Client: The target is the DNA-directed RNA polymerase subunit alpha C-terminal domain-containing protein from an unclassified Bradyrhizobium.

Target sequence: MRVEAIQFSDETSLDQIDLPPRLRNALKIEGVETVGEVRNMADADLLSFQNLGAASVRHLRQLFGASRSDQRRKGRGGG

Starting nanobody, numbered sequentially: QVQLQESGGGLVQAGGSLRLSCAASGNTISNQAYGWYRQAPGKEREFVAAILEGDVTVYADSVKGRFTISRDNAKNTVYLQMNSLKPEDTAVYYCASLEDGYWGQGTQVTVSS

Folding the sequences together gives this model.
Amino acid sequence: MRVEAIQFSDETSLDQIDLPPRLRNALKIEGVETVGEVRNMADADLLSFQNLGAASVRHLRQLFGASRSDQRRKGRGGG
Amino acid sequence: QVQLQESGGGLVQAGGSLRLSCAASGNTISNQAYGWYRQAPGKEREFVAAILEGDVTVYADSVKGRFTISRDNAKNTVYLQMNSLKPEDTAVYYCASLEDGYWGQGTQVTVSS
């Protein structure tokens, strides 16, 4: 059964998830509190955070889904 | 398409242990991340654990230190070792392919006091 429905709601607090410490601390320092906020940020925005590298950003996308900002830019037809 | 089949659920006394398995089959080439979710009667499905690319693991606070997610890539199988089980862990446990959003059918875990 395919479910594209949210595994986390946008309102889910990141405090409810035991993220790896580096990732948790980097998001907390920047004031990112919810899953929805992570989804609304482009990969470039997350990569600008202190202590977030490409591997950490990929983990956020695996856990919480694709960036809504980047999906508009990376559409399959160049959309 | 990926198909997911959970197994290993059952009845166990509080303080006991179970190991759940999730066998993935079909088109697994694009699936690098898997997770476990659970749903108790009358409650919403909630996150339990995930294993991400590079075998990075993530847990819900409620299971940290008691549950361990792992995988065997040669067998396309994800495991959830559940220790120190409590009655509040009673639920149907679902395996999920996180990148594609597929779910298994679930396996019942019942923890009696």

Consultant: All structures and binding effects here are computed, not measured.

Client: Does L52G/V58A/G101F improve the fit to the target?

Consultant: No, predicted binding worsens sharply, with no reliable pose. Beforehand, the binder's Leu52 rests against target His59 and Gln62, Val58 meets target Leu19 and Leu63, and Gly101 forms a backbone hydrogen bond with target Val3. Shrinking two hydrophobic side chains may leave gaps, and phenylalanine may crowd the backbone, but these effects cannot be separated.

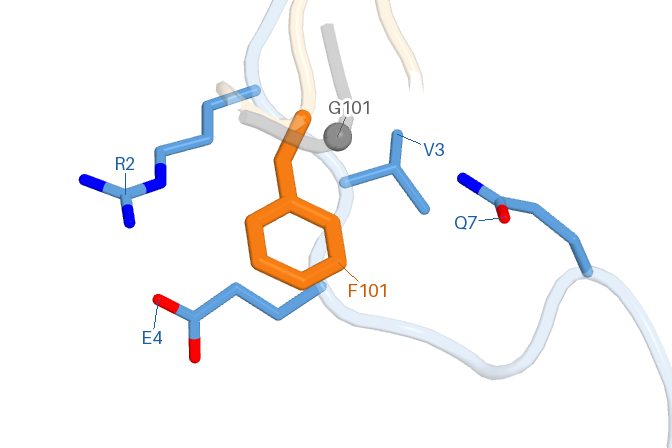
G101F laid onto the earlier pose near target Arg2, Val3, Glu4 and Gln7, with the old side chain gray, the new one orange and target residues blue. Throughout, dashed lines are the polar contacts of just the one model drawn; the text follows the consensus of the predictions, so the two can differ.

Client: Is A50S/T57R/Y59L good or bad news for binding?

Consultant: Bad news, as predicted binding falls and the pose becomes uncertain. In the starting CDR2, Ala50 and Thr57 only graze target Leu63 and Pro20, respectively, while Tyr59 bonds to target Asp18 backbone to backbone. Leucine could make that bond too, so the contacts offer no clear explanation.

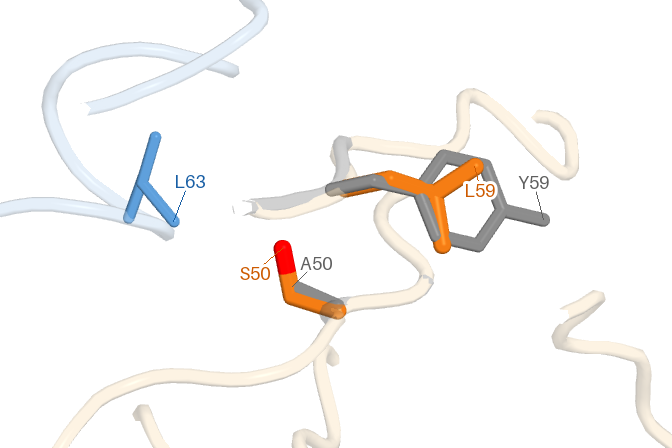
Y59L and A50S laid onto the earlier pose, with target Leu63.

Client: What happens to binding with L98Q/G101I?

Consultant: It probably deteriorates greatly, and no dependable pose emerges. In the original CDR3, Leu98 just brushes target Gln7 and Gln62. Both variants that enlarge Gly101 fare badly, hinting that its bond to target Val3 needs room or flexibility, though neither isolates that mutation.

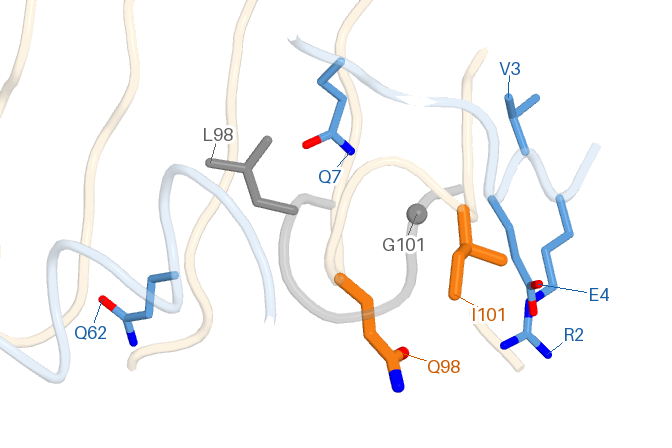
L98Q and G101I laid onto the earlier pose, near target Val3, Gln7 and Gln62.

Client: Would Y102L make a stronger or weaker binder?

Consultant: Neither, as the prediction is comparable. In CDR3, Tyr102 lies against target Arg2, whereas leucine only skims target Val3. The binder's Asn31 gains a backbone hydrogen bond to target Gln62, and Trp103 reaches target Ala5, which may compensate. The start remains the running best.

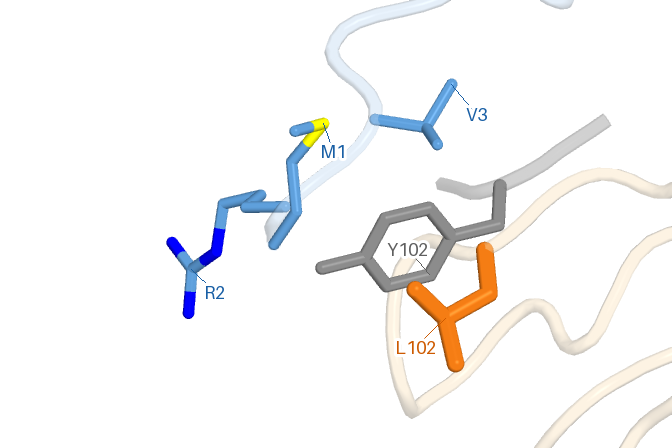
Y102L beside target Met1, Arg2 and Val3.

Client: What is the predicted effect of I29V/Q32K?

Consultant: None. In CDR1, neither isoleucine nor valine at 29 holds a steady contact. Gln32 grazes target Arg58 and Gln62, and lysine grazes only the latter. The binder's Glu53 loses its packing against target Arg58 at no evident cost, and neither mutation is kept.

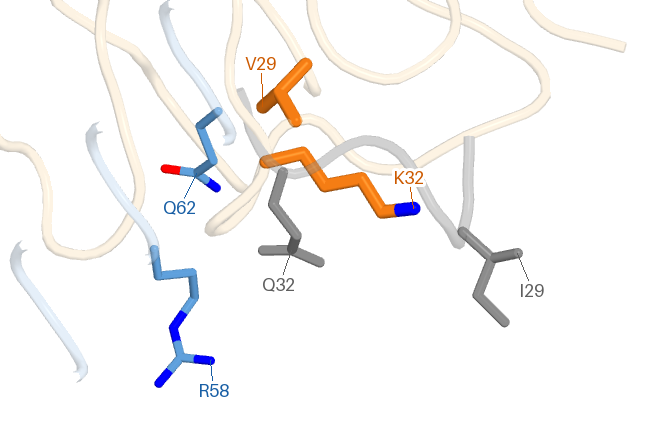
Q32K and I29V, with target Arg58 and Gln62.

Client: Does the binder attach better after L52N?

Consultant: No, it is predicted to attach far less well, without a trustworthy pose. This round isolates Leu52, which covers His59 and Gln62 on a target helix. Asparagine is shorter and polar, so it probably cannot supply the same nonpolar surface.

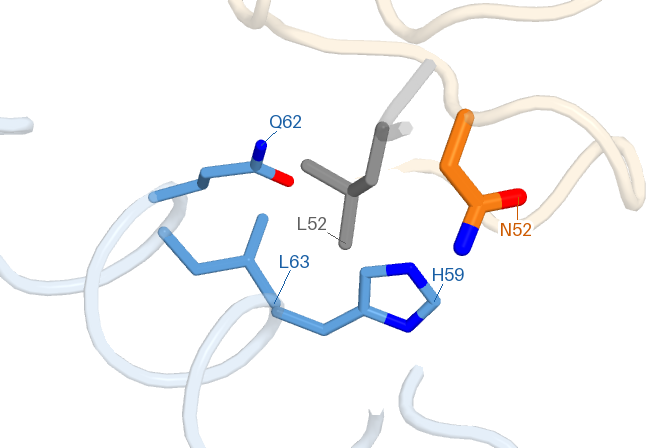
L52N near target His59, Gln62 and Leu63.

Client: Does A33T/E53W/L98Y improve the interface?

Consultant: No, modelled binding worsens and the placement is unreliable. The binder's Ala33 ordinarily nestles against target Gln62. Glu53 forms a salt bridge with target Arg58, plus hydrogen bonds involving backbone with target His59 and Gln62. Tryptophan cannot form that salt bridge, a plausible cost, but the added bulk at 33 and 98 may also matter.

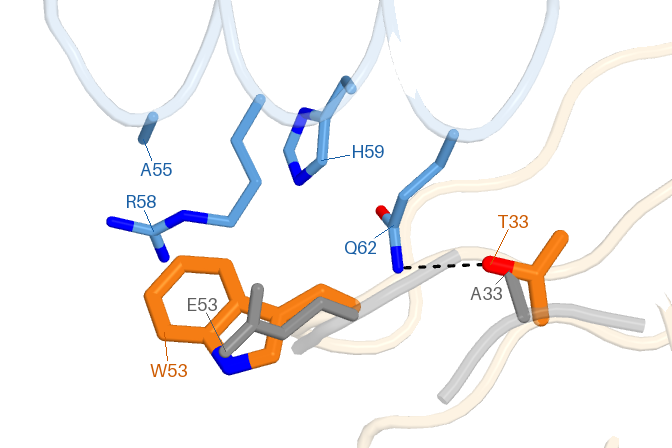
E53W and A33T near target Arg58, His59 and Gln62.

Client: Is Q32R good or bad news?

Consultant: Neither, according to the prediction, and it is not kept. Arginine gives up glutamine's faint contacts with target Arg58 and Gln62, and framework Tyr37 comes away from target Gln7. As with lysine, a positive charge here seems to offer nothing.

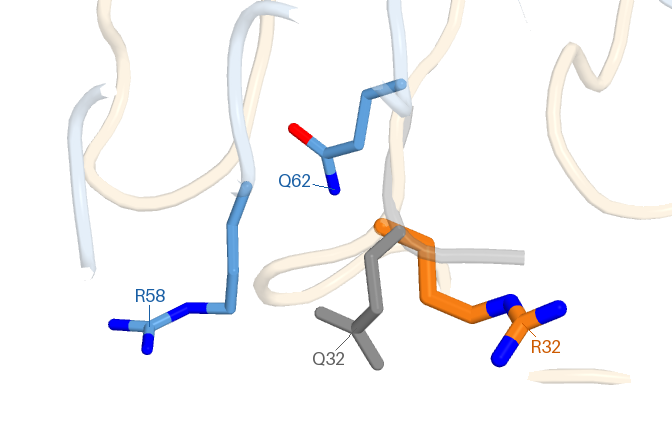
Q32R with target Arg58 and Gln62.

Client: What happens with L52I/Y59D/L98Q?

Consultant: Binding probably deteriorates, and the pose is unresolved. Isoleucine branches earlier than leucine and may sit differently against target His59. Aspartate at binder position 59 brings negative charge toward target Asp18, while glutamine makes the lightly engaged position 98 polar. Any of these could contribute.

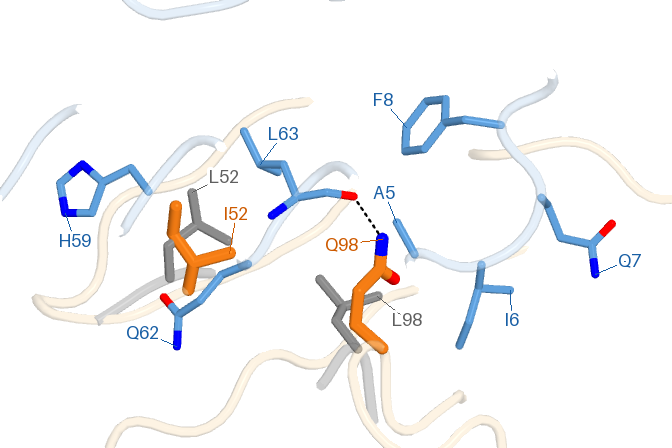
L98Q and L52I near target Gln7, His59, Gln62 and Leu63.

Client: Would Y59H give a stronger or weaker binder?

Consultant: Stronger, in the prediction, and it becomes the running best. The binder's new His59 keeps the backbone hydrogen bond that tyrosine makes with target Asp18. It gains no contact, so the interface does not reveal why it helps.

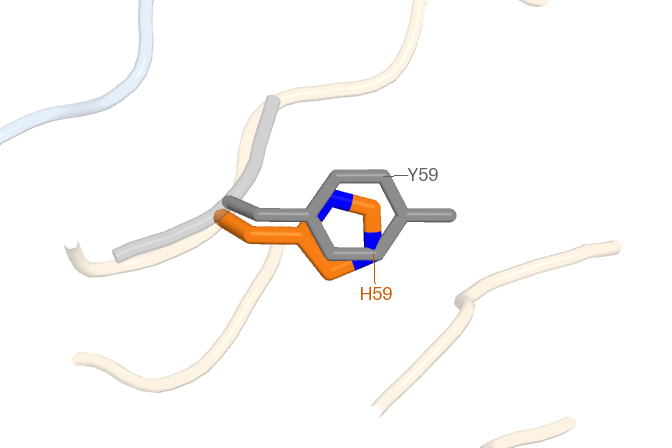
Y59H, with no target residue close enough to be drawn.

Client: How would you sum up adding A33D?

Consultant: Decline, and a steep one in the model, which finds no convincing pose. Ala33 in CDR1 sits against target Gln62. Aspartate probably pays heavily for shedding water in that sheltered spot without a positive partner.

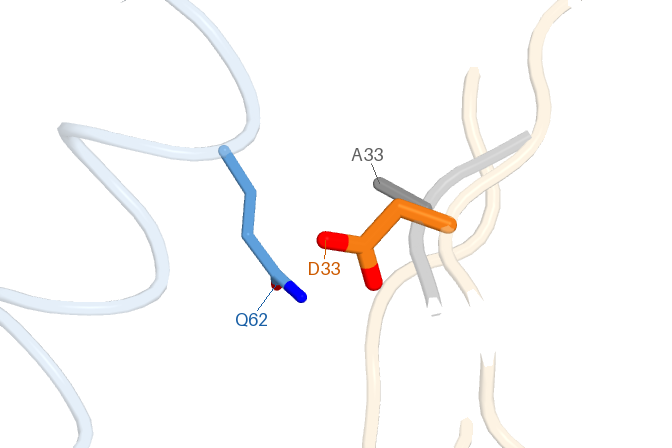
A33D laid onto the earlier pose beside target Gln62.

Client: Does the binder attach better after S97K/E99G/D100N?

Consultant: No, it is expected to attach about as before, so the running best stands. Glycine removes Glu99's hydrogen bond and packing with target Gln62, asparagine loses Asp100's slight contact with target Arg2, and position 97 makes no steady contact either way. These CDR3 side chains appear dispensable, unless the changes offset each other.

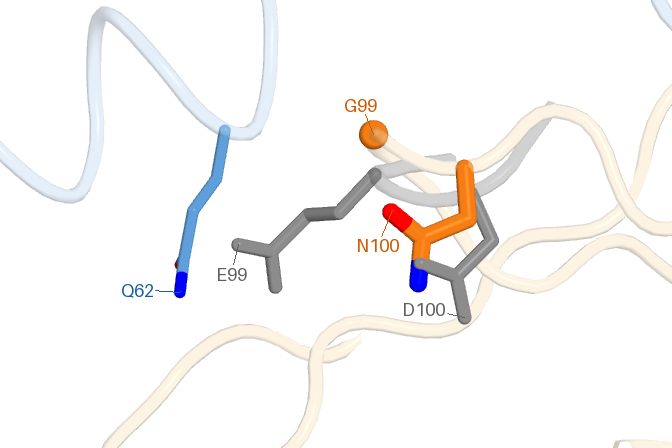
E99G and D100N, with target Gln62.

Client: Does L52F improve the fit?

Consultant: No, predicted binding is much worse, with no credible pose. Phenylalanine is hydrophobic like leucine, but its rigid ring may not fit against target His59 and Gln62. Taken with L52N, this suggests that both shape and nonpolar character matter.

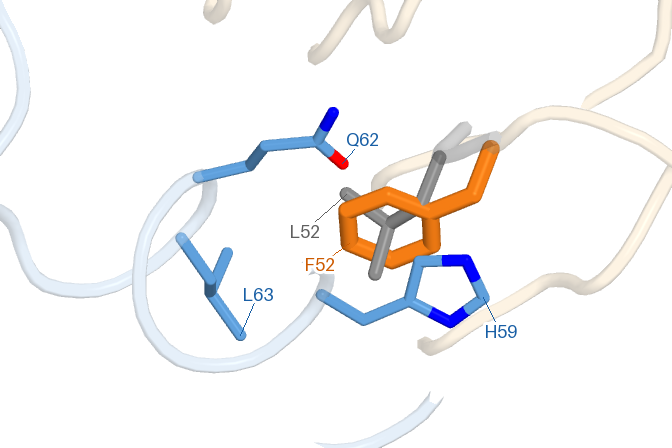
L52F near target His59, Gln62 and Leu63.

Client: Is A50W/E53L/T57L good or bad news?

Consultant: Very bad news for computed binding, and the pose is again uncertain. Leucine cannot replace Glu53's salt bridge to target Arg58, and tryptophan may be too large where Ala50 grazes target Leu63. Thr57 has no steady contact in the running best. The blame cannot be assigned to one mutation.

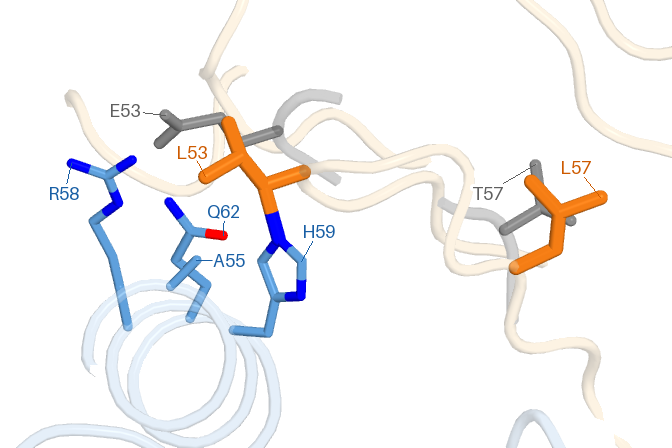
E53L and T57L, with target Arg58, His59 and Gln62.

Client: What happens with N31G/Y102K?

Consultant: Binding probably improves, making this the running best. Asn31 only brushes target Gln62, whereas Gly31 makes a backbone hydrogen bond to it, perhaps through added flexibility. Lys102 trades tyrosine's light contacts with target Met1, Arg2 and Val3 for one with Ile6. The binder's Tyr37 also settles against target Ile6 and hydrogen-bonds to its backbone, while Val58 closes on target Leu19. The credit belongs to the pair.

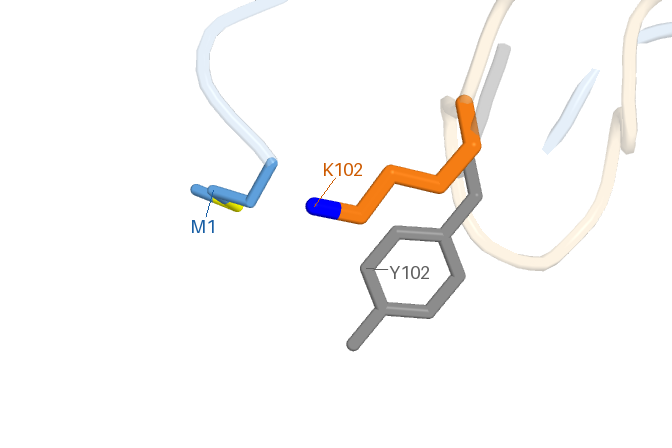
Y102K with target Met1.

Client: Would A33I/Y34F/T57L make it stronger or weaker?

Consultant: Stronger, by prediction, and all three join the running best. Ile33 keeps alanine's contact with target Gln62 using a larger nonpolar side chain, while Phe34 and Leu57 make no steady contact. The pose shifts, bringing framework Tyr37 against target Val3 and Gln7, and Arg45 against Gln7. Gly31's hydrogen bond and Tyr37's contacts with target Ile6 disappear. The new seating may explain the gain, but no mutation is isolated.

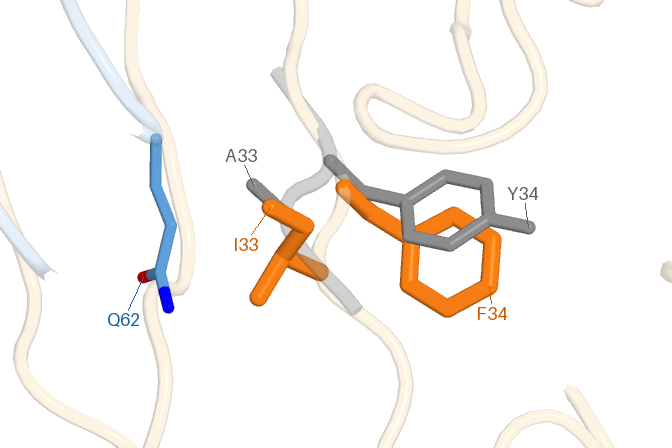
A33I and Y34F, with target Gln62.

Client: And the consequence of V58S/H59S/S97F?

Consultant: Decline, predicted to be large, with no settled pose. Serine puts a polar group where the binder's Val58 lightly meets target residues Ile17 to Pro20 and Leu63. A second serine replaces the histidine favored earlier, and phenylalanine adds bulk where Ser97 skims target Val3. Each is a possible cause.

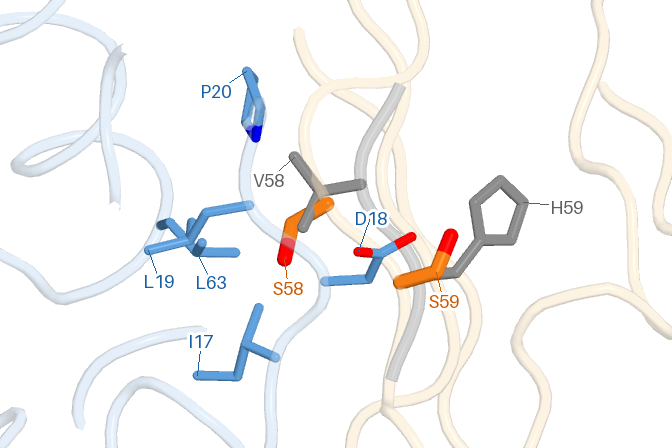
V58S and H59S laid onto the earlier pose near target Ile17, Asp18, Leu19, Pro20 and Leu63.

Client: Which design is best overall?

Consultant: The one carrying N31G/A33I/Y34F/T57L/Y59H/Y102K. Its predicted binding is far better than the start's, and its interface is modelled with confidence.

Final sequence: QVQLQESGGGLVQAGGSLRLSCAASGNTISGQIFGWYRQAPGKEREFVAAILEGDVLVHADSVKGRFTISRDNAKNTVYLQMNSLKPEDTAVYYCASLEDGKWGQGTQVTVSS

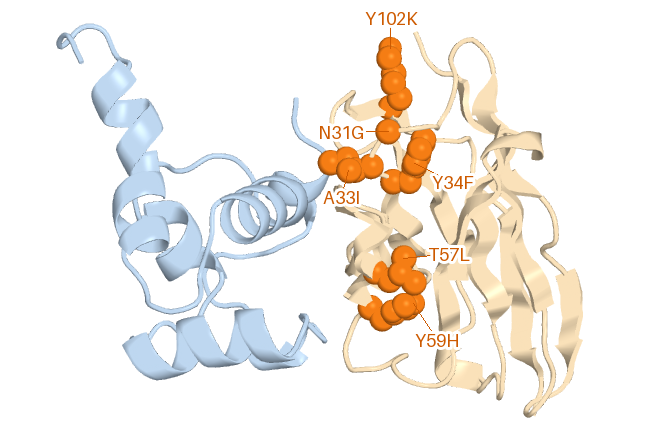
The final complex, with the target pale blue, the binder pale orange and the side chains that differ from the start as orange spheres.

Client: What does this target want from a binder?

Consultant: Against the target helix bearing Arg58, His59 and Gln62, the predictions favor leucine at 52, a nonpolar residue such as isoleucine at 33, and Val56 alongside. Glu53 supplies the salt bridge, although it is never changed alone.

At the target's Asp18 loop, they favor histidine at binder position 59, bonding through its backbone, with Lys64 providing a salt bridge and Asp61 a backbone bond to target Gln16. Largely nonpolar surfaces complete the interface: Tyr37, Ala96, Leu98 and Trp103 meet target Val3, and Phe47 meets target Phe8 and Leu63.

The clearest things to avoid are aspartate at 33 and asparagine or phenylalanine at 52. Enlarging Gly101, shrinking Val58 and removing Glu53's charge also look unfavorable, though that evidence comes only from combined mutations.